Designing a minibinder against a DUF2267 domain-containing protein

The target was a DUF2267 domain-containing protein from Alphaproteobacteria, and the binder was a helical miniprotein of 73 residues.

Target sequence: MTVPREYKHSAEDFYAFLKDAQQAAMLQTSHQTYTMVDSVLQVFRRRLTPAQVLEFAGVLPPCLRALFVENWRPEPVLPFGPRADLTREVQSVRSQHNLSPDDAITAVANALHLNVDRTAFADVLTKMPEGSAAYWAESQP

Starting binder: MRGLSLEELKRAFFRAAFEGDAERIEEVKREFERRFARGEEESLDAALFYFALFGDREPLERALERWARRRAQ

A model of the two together, with the target as the first chain:
């Protein structure tokens, strides 16, 4: 047995994802972009039951899957609420050095749709709480 | 592998992966599995790492069940 295919290309896939997210958010560095991505993922994760976390993680590429579950501990599920409140929550994660813009959630959503199987992603969202599809909605032209 | 901390076991994985040492990767995987089966590793961190790398949900699901039970007491 050799190293699974996923890991052989995983760094390249993550790099491509970060590039897409960086462009979408118009951020200056990959570090700023990484922090934004982590924050957007964390805020979404707070709305999921443990079973839903595992289902959603399953459609992510390995590096994003690892980031999505890193240091995760199950906590009481939060409601989605208005997008403006979700955005403020994203911007408040590790408030020091968090440069997530007002459109951070949409920027990360755009990057995800470019970097996951779109059919699998749409399917997994049907298993997530109400509001999940709206959270990950792509920007409109 | 049996005497390694979780962090040392993680480093062993990454070293083996960079070197392309498939046998050593399998040894790391088996050590996680041995610890889970014998109850010697019950932390969510270990189960999360194993899931993220190897894609196997079962140890993590069991760890989550134990977590939920302890909080319900």

The site combined helical surface with loops near both ends of the target chain. It offered nonpolar side chains such as Tyr7, Leu54, Val69, Trp72 and Pro74, interspersed with charged ones such as Arg65, Glu70 and Arg73. All structures here were computed, and every statement about binding came from a predicted assessment of the interface, not a measurement.

Each variant was compared with the baseline, the best design up to that point. All changes were in the binder.

1. L64M lowered computed binding. In helix 4, Leu64 had rested against the target's Trp72 and Pro74, and the variant could not be placed reliably. Methionine is also hydrophobic, so the branched shape of leucine may have mattered here.

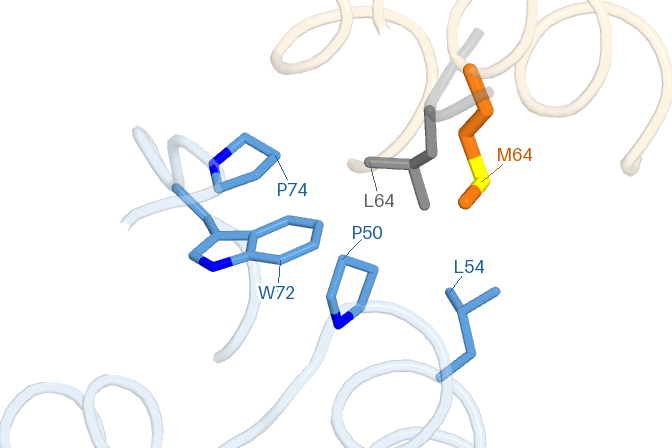
L64M beside the target's Pro50, Leu54, Trp72 and Pro74, with the old side chain gray, the new one orange and target residues blue. Only one of the repeated predictions is pictured each time, with dashes for its possible hydrogen bonds; the discussion ignores those that don't recur across predictions.

2. With R57E/E61D, computed binding went down. Both original helix 4 residues had lain against the target's Leu54, and Arg57 had formed a salt bridge with its Glu55. No dependable pose emerged. Putting an acid opposite Glu55 plausibly caused repulsion, though the shorter Asp61 may also have contributed.

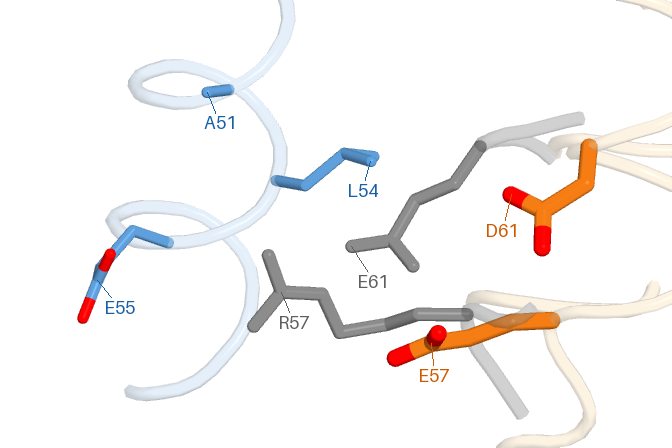
R57E/E61D with the target's Ala51, Leu54 and Glu55.

3. R57E/L64G reduced computed binding and left the pose uncertain. It repeated the charge reversal near the target's Glu55 and removed the side chain that had covered its Trp72 and Pro74. Glycine also tends to destabilize helices, so either change could have been responsible.

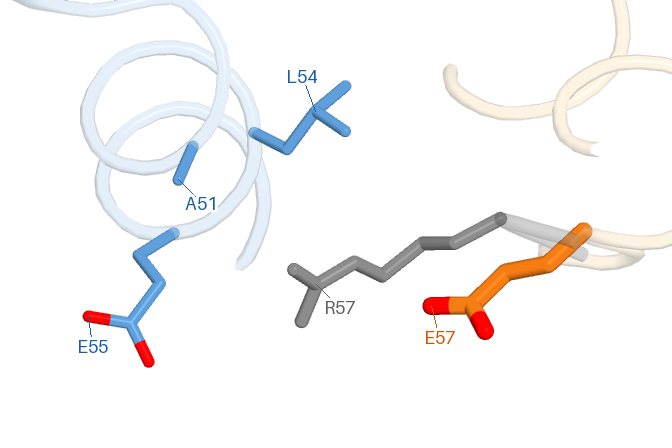
R57E near the target's Ala51, Leu54 and Glu55.

4. G20Y left computed binding about level, and the baseline stayed. Gly20, in a binder loop, had only grazed the target's Val3. The pose shifted and the binder's Ala52 gained contact with the target's Arg65, but the tyrosine merely brushed target residues Lys8, His9 and Glu12, apparently burying little of its ring.

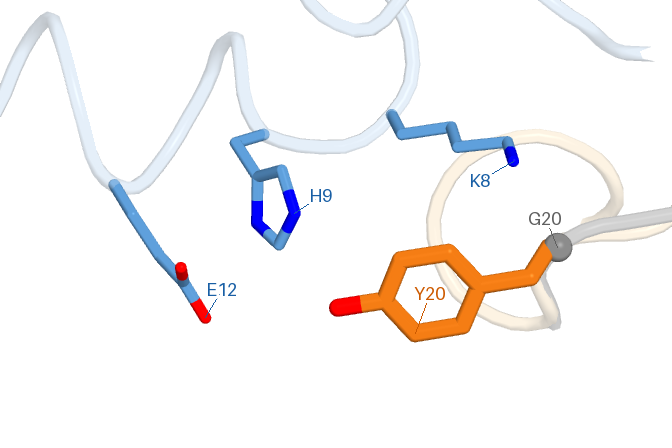
G20Y near the target's Lys8, His9 and Glu12, with the old binder superposed on the new pose.

5. Computed binding went up with E33A/A52G, which became the baseline. Position 33, in helix 2, had no consistent target contact before or after. In helix 3, Gly52 gave up alanine's contact with the target's Ala66 but kept the backbone hydrogen bond to its Arg65, and the binder's Phe51 gained another to that arginine. Losing a methyl group may have let the backbone settle closer, though neither change was tested alone.

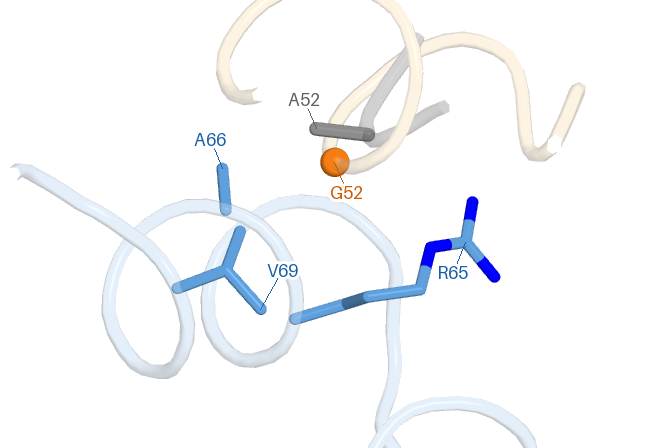
A52G beside the target's Arg65, Ala66 and Val69.

6. A17P/F51D sent computed binding sharply down, with no credible pose. In helix 3, Phe51 had nestled among the target's Leu54, Ala57, Arg65 and Val69, largely nonpolar surroundings ill suited to aspartate. Ala17 had made no regular target contact, but proline could have disrupted helix 1.

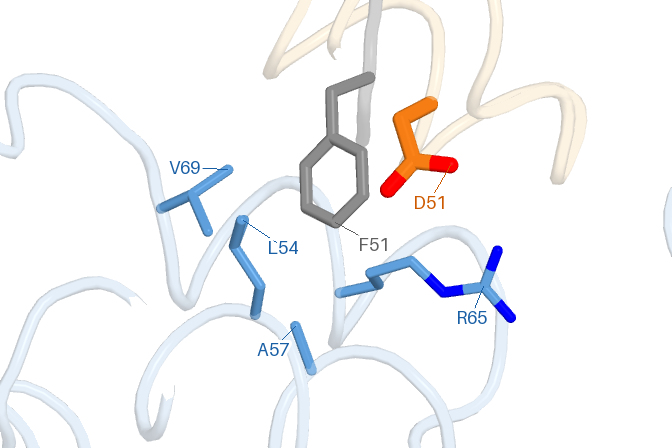
F51D among the target's Leu54, Ala57, Arg65 and Val69.

7. For L48V/F51Y, computed binding fell. Tyr51 preserved the phenylalanine's contacts and added a hydrogen bond to the backbone of the target's Leu54. One turn away, Leu48 had reached both Val69 and Trp72 of the target, whereas valine reached only Val69. The binder's Trp67 also lost contact with the target's Arg73. The lost packing may have outweighed the new bond.

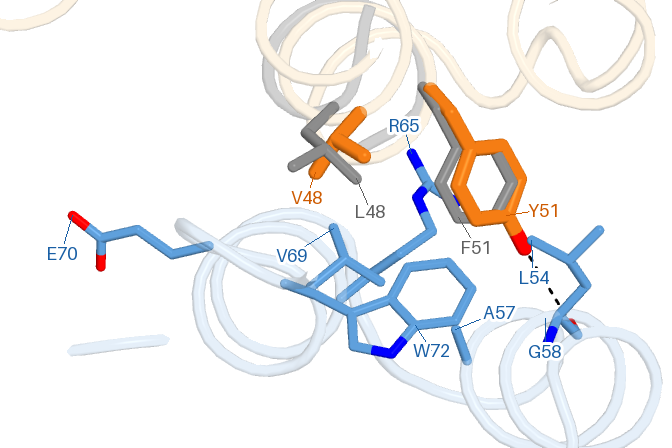
L48V/F51Y with target residues including Leu54, Arg65, Val69 and Trp72.

8. A large drop in computed binding followed F54L/L60F. The binder's Phe54, in helix 3, had leaned on the target's Tyr7, while Leu60, in helix 4, had scarcely met the target's Leu54. The variant had no reliable pose, so lost aromatic packing could not be distinguished from crowding by the new ring.

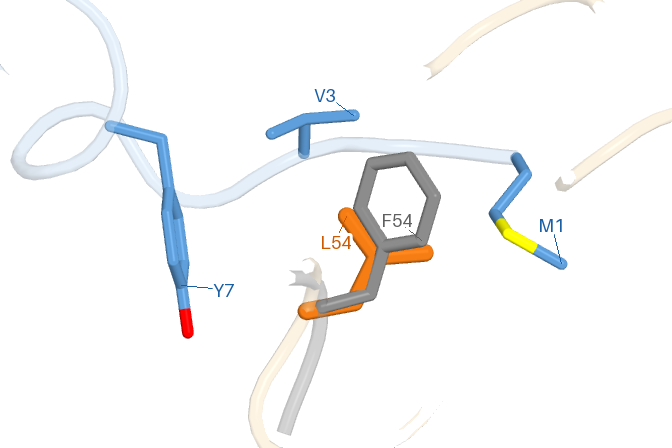
F54L near the target's Met1, Val3 and Tyr7.

9. A17R/L48F took computed binding down. Arg17 made a hydrogen bond to the target's Ser10, where alanine had made no lasting contact, and Phe48 met the target's Val69 and Trp72 just as leucine had. These contacts did not explain the decline.

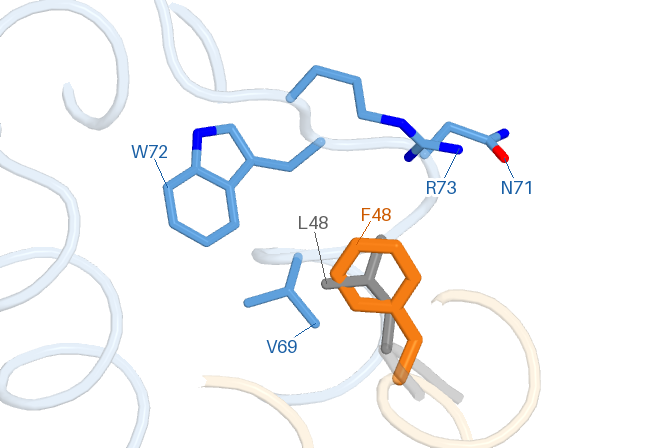
L48F beside the target's Val69, Asn71, Trp72 and Arg73.

10. Computed binding fell steeply with F51H/L64W, and the pose became unreliable. Histidine put a more polar ring where Phe51 had packed between the target's Leu54 and Val69. Tryptophan may have been too bulky for the space Leu64 had filled against the target's Trp72 and Pro74.

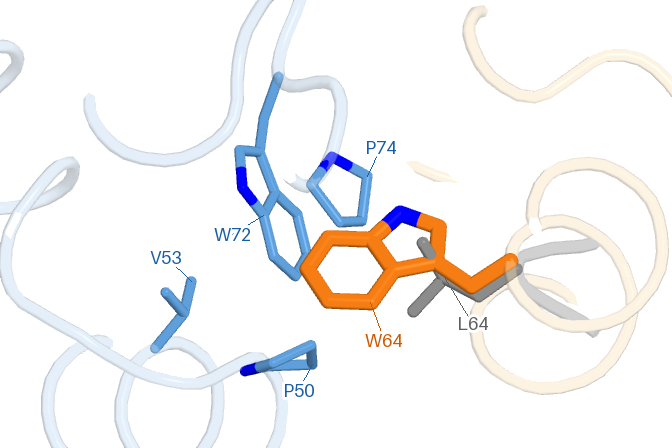
L64W near the target's Pro50, Val53, Trp72 and Pro74, with the variant superposed on the earlier design's pose.

11. D45L alone brought computed binding far down. Asp45, in helix 3, had formed a salt bridge with the target's Arg73, which leucine cannot do. No trustworthy pose remained, suggesting that this charge pair helped anchor the binder.

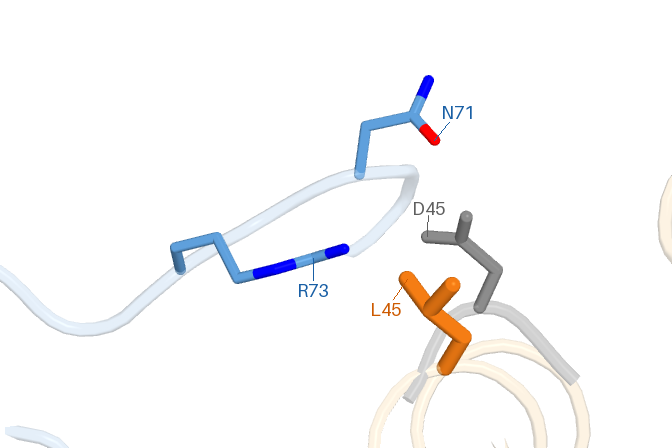
D45L beside the target's Asn71 and Arg73.

12. W67Y raised computed binding and was carried forward. In helix 4, tyrosine lay against the target's Arg73 and Pro74, as tryptophan had. Aromatic faces suit both arginine and proline. The smaller ring may have fitted more easily, but the unchanged partners left the reason open.

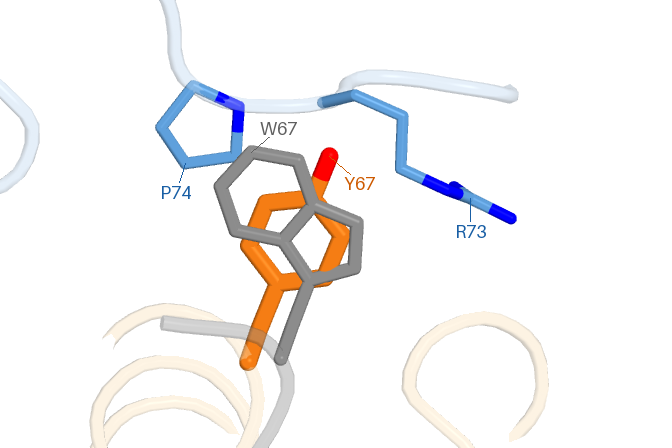
W67Y against the target's Arg73 and Pro74.

13. With R57T, computed binding declined. Arg57 had laid its long chain on the target's Leu54 and paired its charge with the target's Glu55. Threonine held neither contact, probably because it was too short to reach.

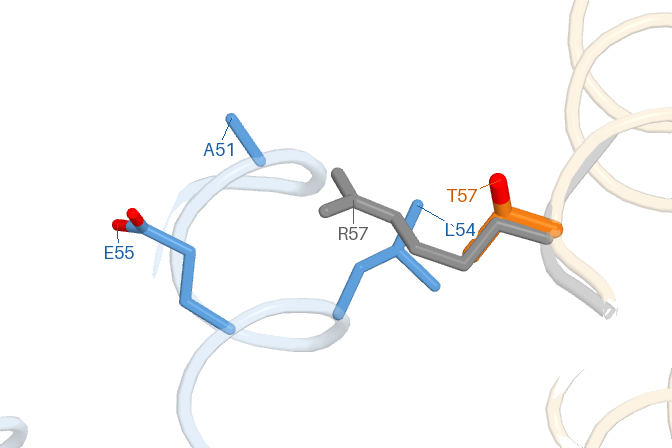
R57T near the target's Ala51, Leu54 and Glu55.

14. E26N/E61L made no appreciable difference to computed binding and was not kept. In helix 2, Asn26 sat more firmly on the target's Val3 than glutamate had, while Leu61 loosened the contact with its Leu54. The binder's Leu53 picked up the target's Ala66, but its Arg57 lost the salt bridge and its Leu60 slipped off the target's Leu54. Gains and losses seemed to cancel.

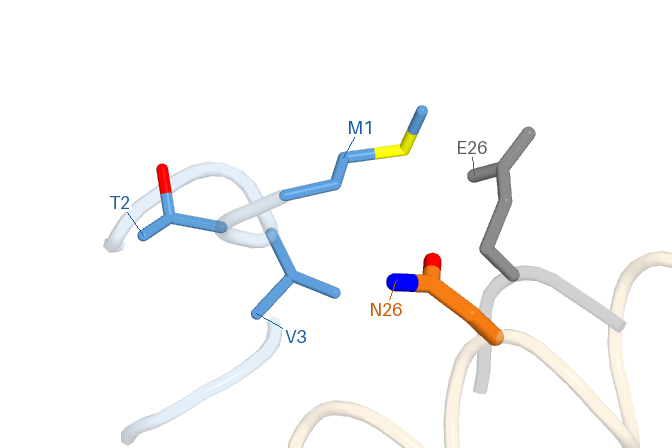
E26N beside the target's Met1, Thr2 and Val3.

15. F18M/L53I moved computed binding up and set a new baseline. In helix 1, flexible Met18 reached the target's Ala11 and Tyr15, where phenylalanine had found no stable contact. In helix 3, Ile53 kept leucine's backbone hydrogen bond to the target's Arg65 and added packing on its Cys63 and Ala66. The binder's Glu26 also settled on the target's Val3. Together, these contacts may have outweighed the loss of the binder's Arg57 salt bridge and Glu61 packing.

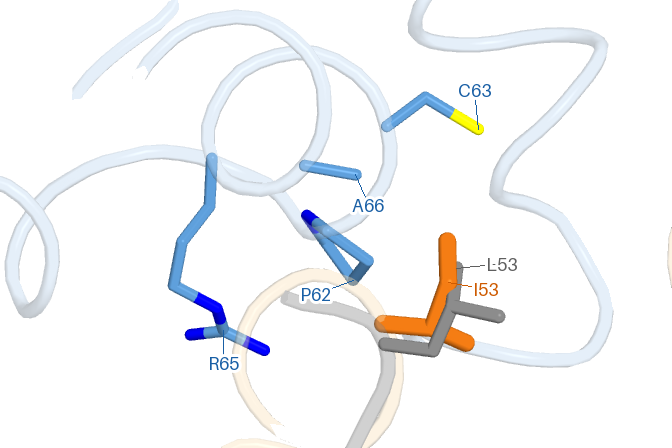
L53I with the target's Pro62, Cys63, Arg65 and Ala66.

16. Computed binding rose substantially with K29A/F51Y, which took over as baseline. Position 29, in helix 2, went from skimming the target's Tyr7 to skimming its Val3. Tyr51 again retained the ring's contacts and hydrogen-bonded to the backbone of the target's Leu54. The pose shifted, and the binder's Lys10 gained a salt bridge to the target's Glu70 and a hydrogen bond to its Asn71. Meanwhile, the binder's Met18 left target residues Ala11 and Tyr15, and its Ile25 left Val3. Since F51Y had also been part of variant 7, any benefit from it apparently depended on the accompanying residues.

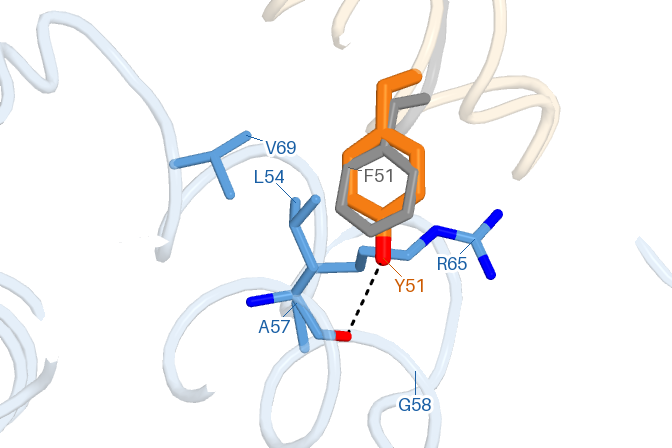
F51Y among the target's Leu54, Ala57, Gly58, Arg65 and Val69.

17. A17V/A22K lowered computed binding. Ala17 by now sat against the target's Phe14 and Cys63, and valine kept both partners. In helix 2, Lys22 added only a glancing contact with the target's Glu12 to alanine's faint ones with Lys8 and Ala11. The binder's Phe54 gained contact with the target's Met1, but its Met18 lost the target's Leu18, perhaps because the extra bulk nudged helix 1 away.

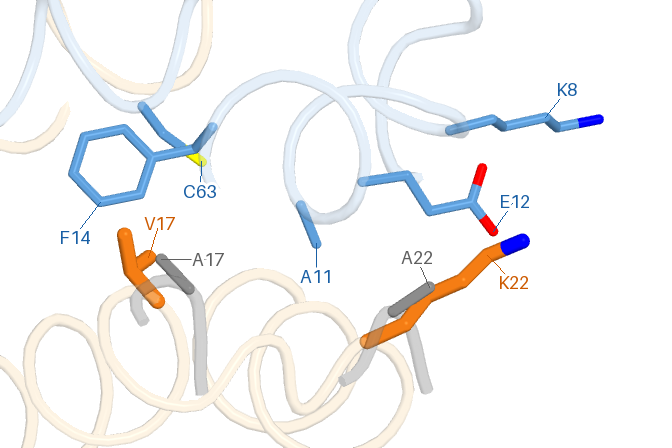
A17V/A22K with the target's Lys8, Ala11, Glu12, Phe14 and Cys63.

18. Under L48F/F54L, computed binding went down heavily. Phe48 kept the target's Val69 and Trp72 but lost its Asn71. The binder's Leu54 packed against the target's Pro4, which phenylalanine had only brushed. The binder's Ala29 and Tyr51 gained contacts with the target's Tyr7 and Gly58, respectively, yet its Ile53 lost the backbone hydrogen bond to the target's Arg65. Helix 3 may have seated less well, although the contacts hardly accounted for so large a fall.

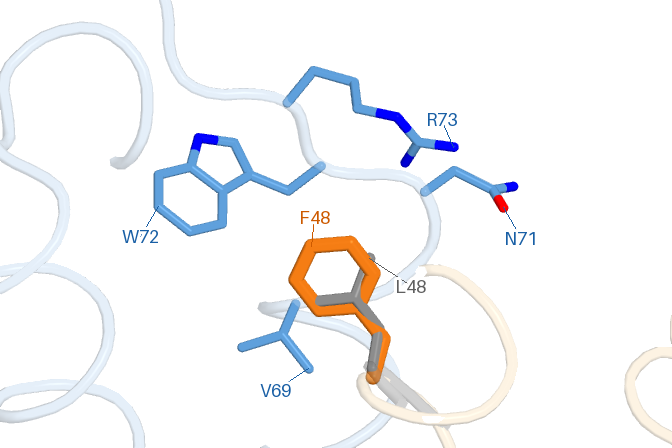
L48F with the target's Val69, Asn71, Trp72 and Arg73.

The best design was variant 16, carrying F18M/K29A/E33A/F51Y/A52G/L53I/W67Y. Its computed binding was far above that of the start, and its interface was predicted with confidence.

Final binder: MRGLSLEELKRAFFRAAMEGDAERIEEVAREFARRFARGEEESLDAALFYYGIFGDREPLERALERYARRRAQ

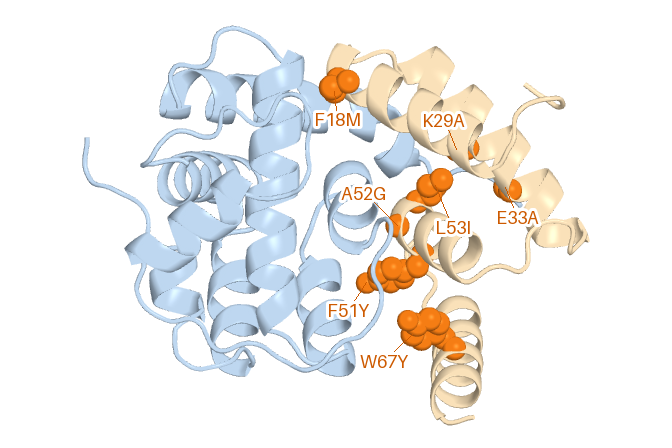
The final complex, with the target pale blue, the binder pale orange and side chains that differ from the start as orange spheres.

The predictions favored an interface centered on the binder's helix 3. That meant an acid at position 45 facing the target's Arg73, leucine at 48 over its Val69 and Trp72, and tyrosine at 51 reaching the backbone of its Leu54. Binder positions 51 to 53, including glycine and isoleucine, all hydrogen-bonded through their backbone to the target's Arg65.

In helix 4, the models preferred leucine at 64 and tyrosine at 67 against the target's Trp72-to-Pro74 stretch. They also favored a long side chain at 57 over the target's Leu54, although the arginine's salt bridge appeared dispensable. In helix 1 of the final model, Lys10 paired with the target's Glu70, while Phe13, Phe14, Ala17 and Met18 covered a largely nonpolar surface that included the target's Tyr7, Phe14, Tyr34 and Cys63.

The predictions argued most directly against replacing the binder's Asp45 with leucine, shortening Arg57 or exchanging Leu64. With less certainty, because these changes came in pairs, they also disfavored aspartate or histidine at 51, an acid at 57, and replacing the binder's Ala17, Leu48 or Phe54.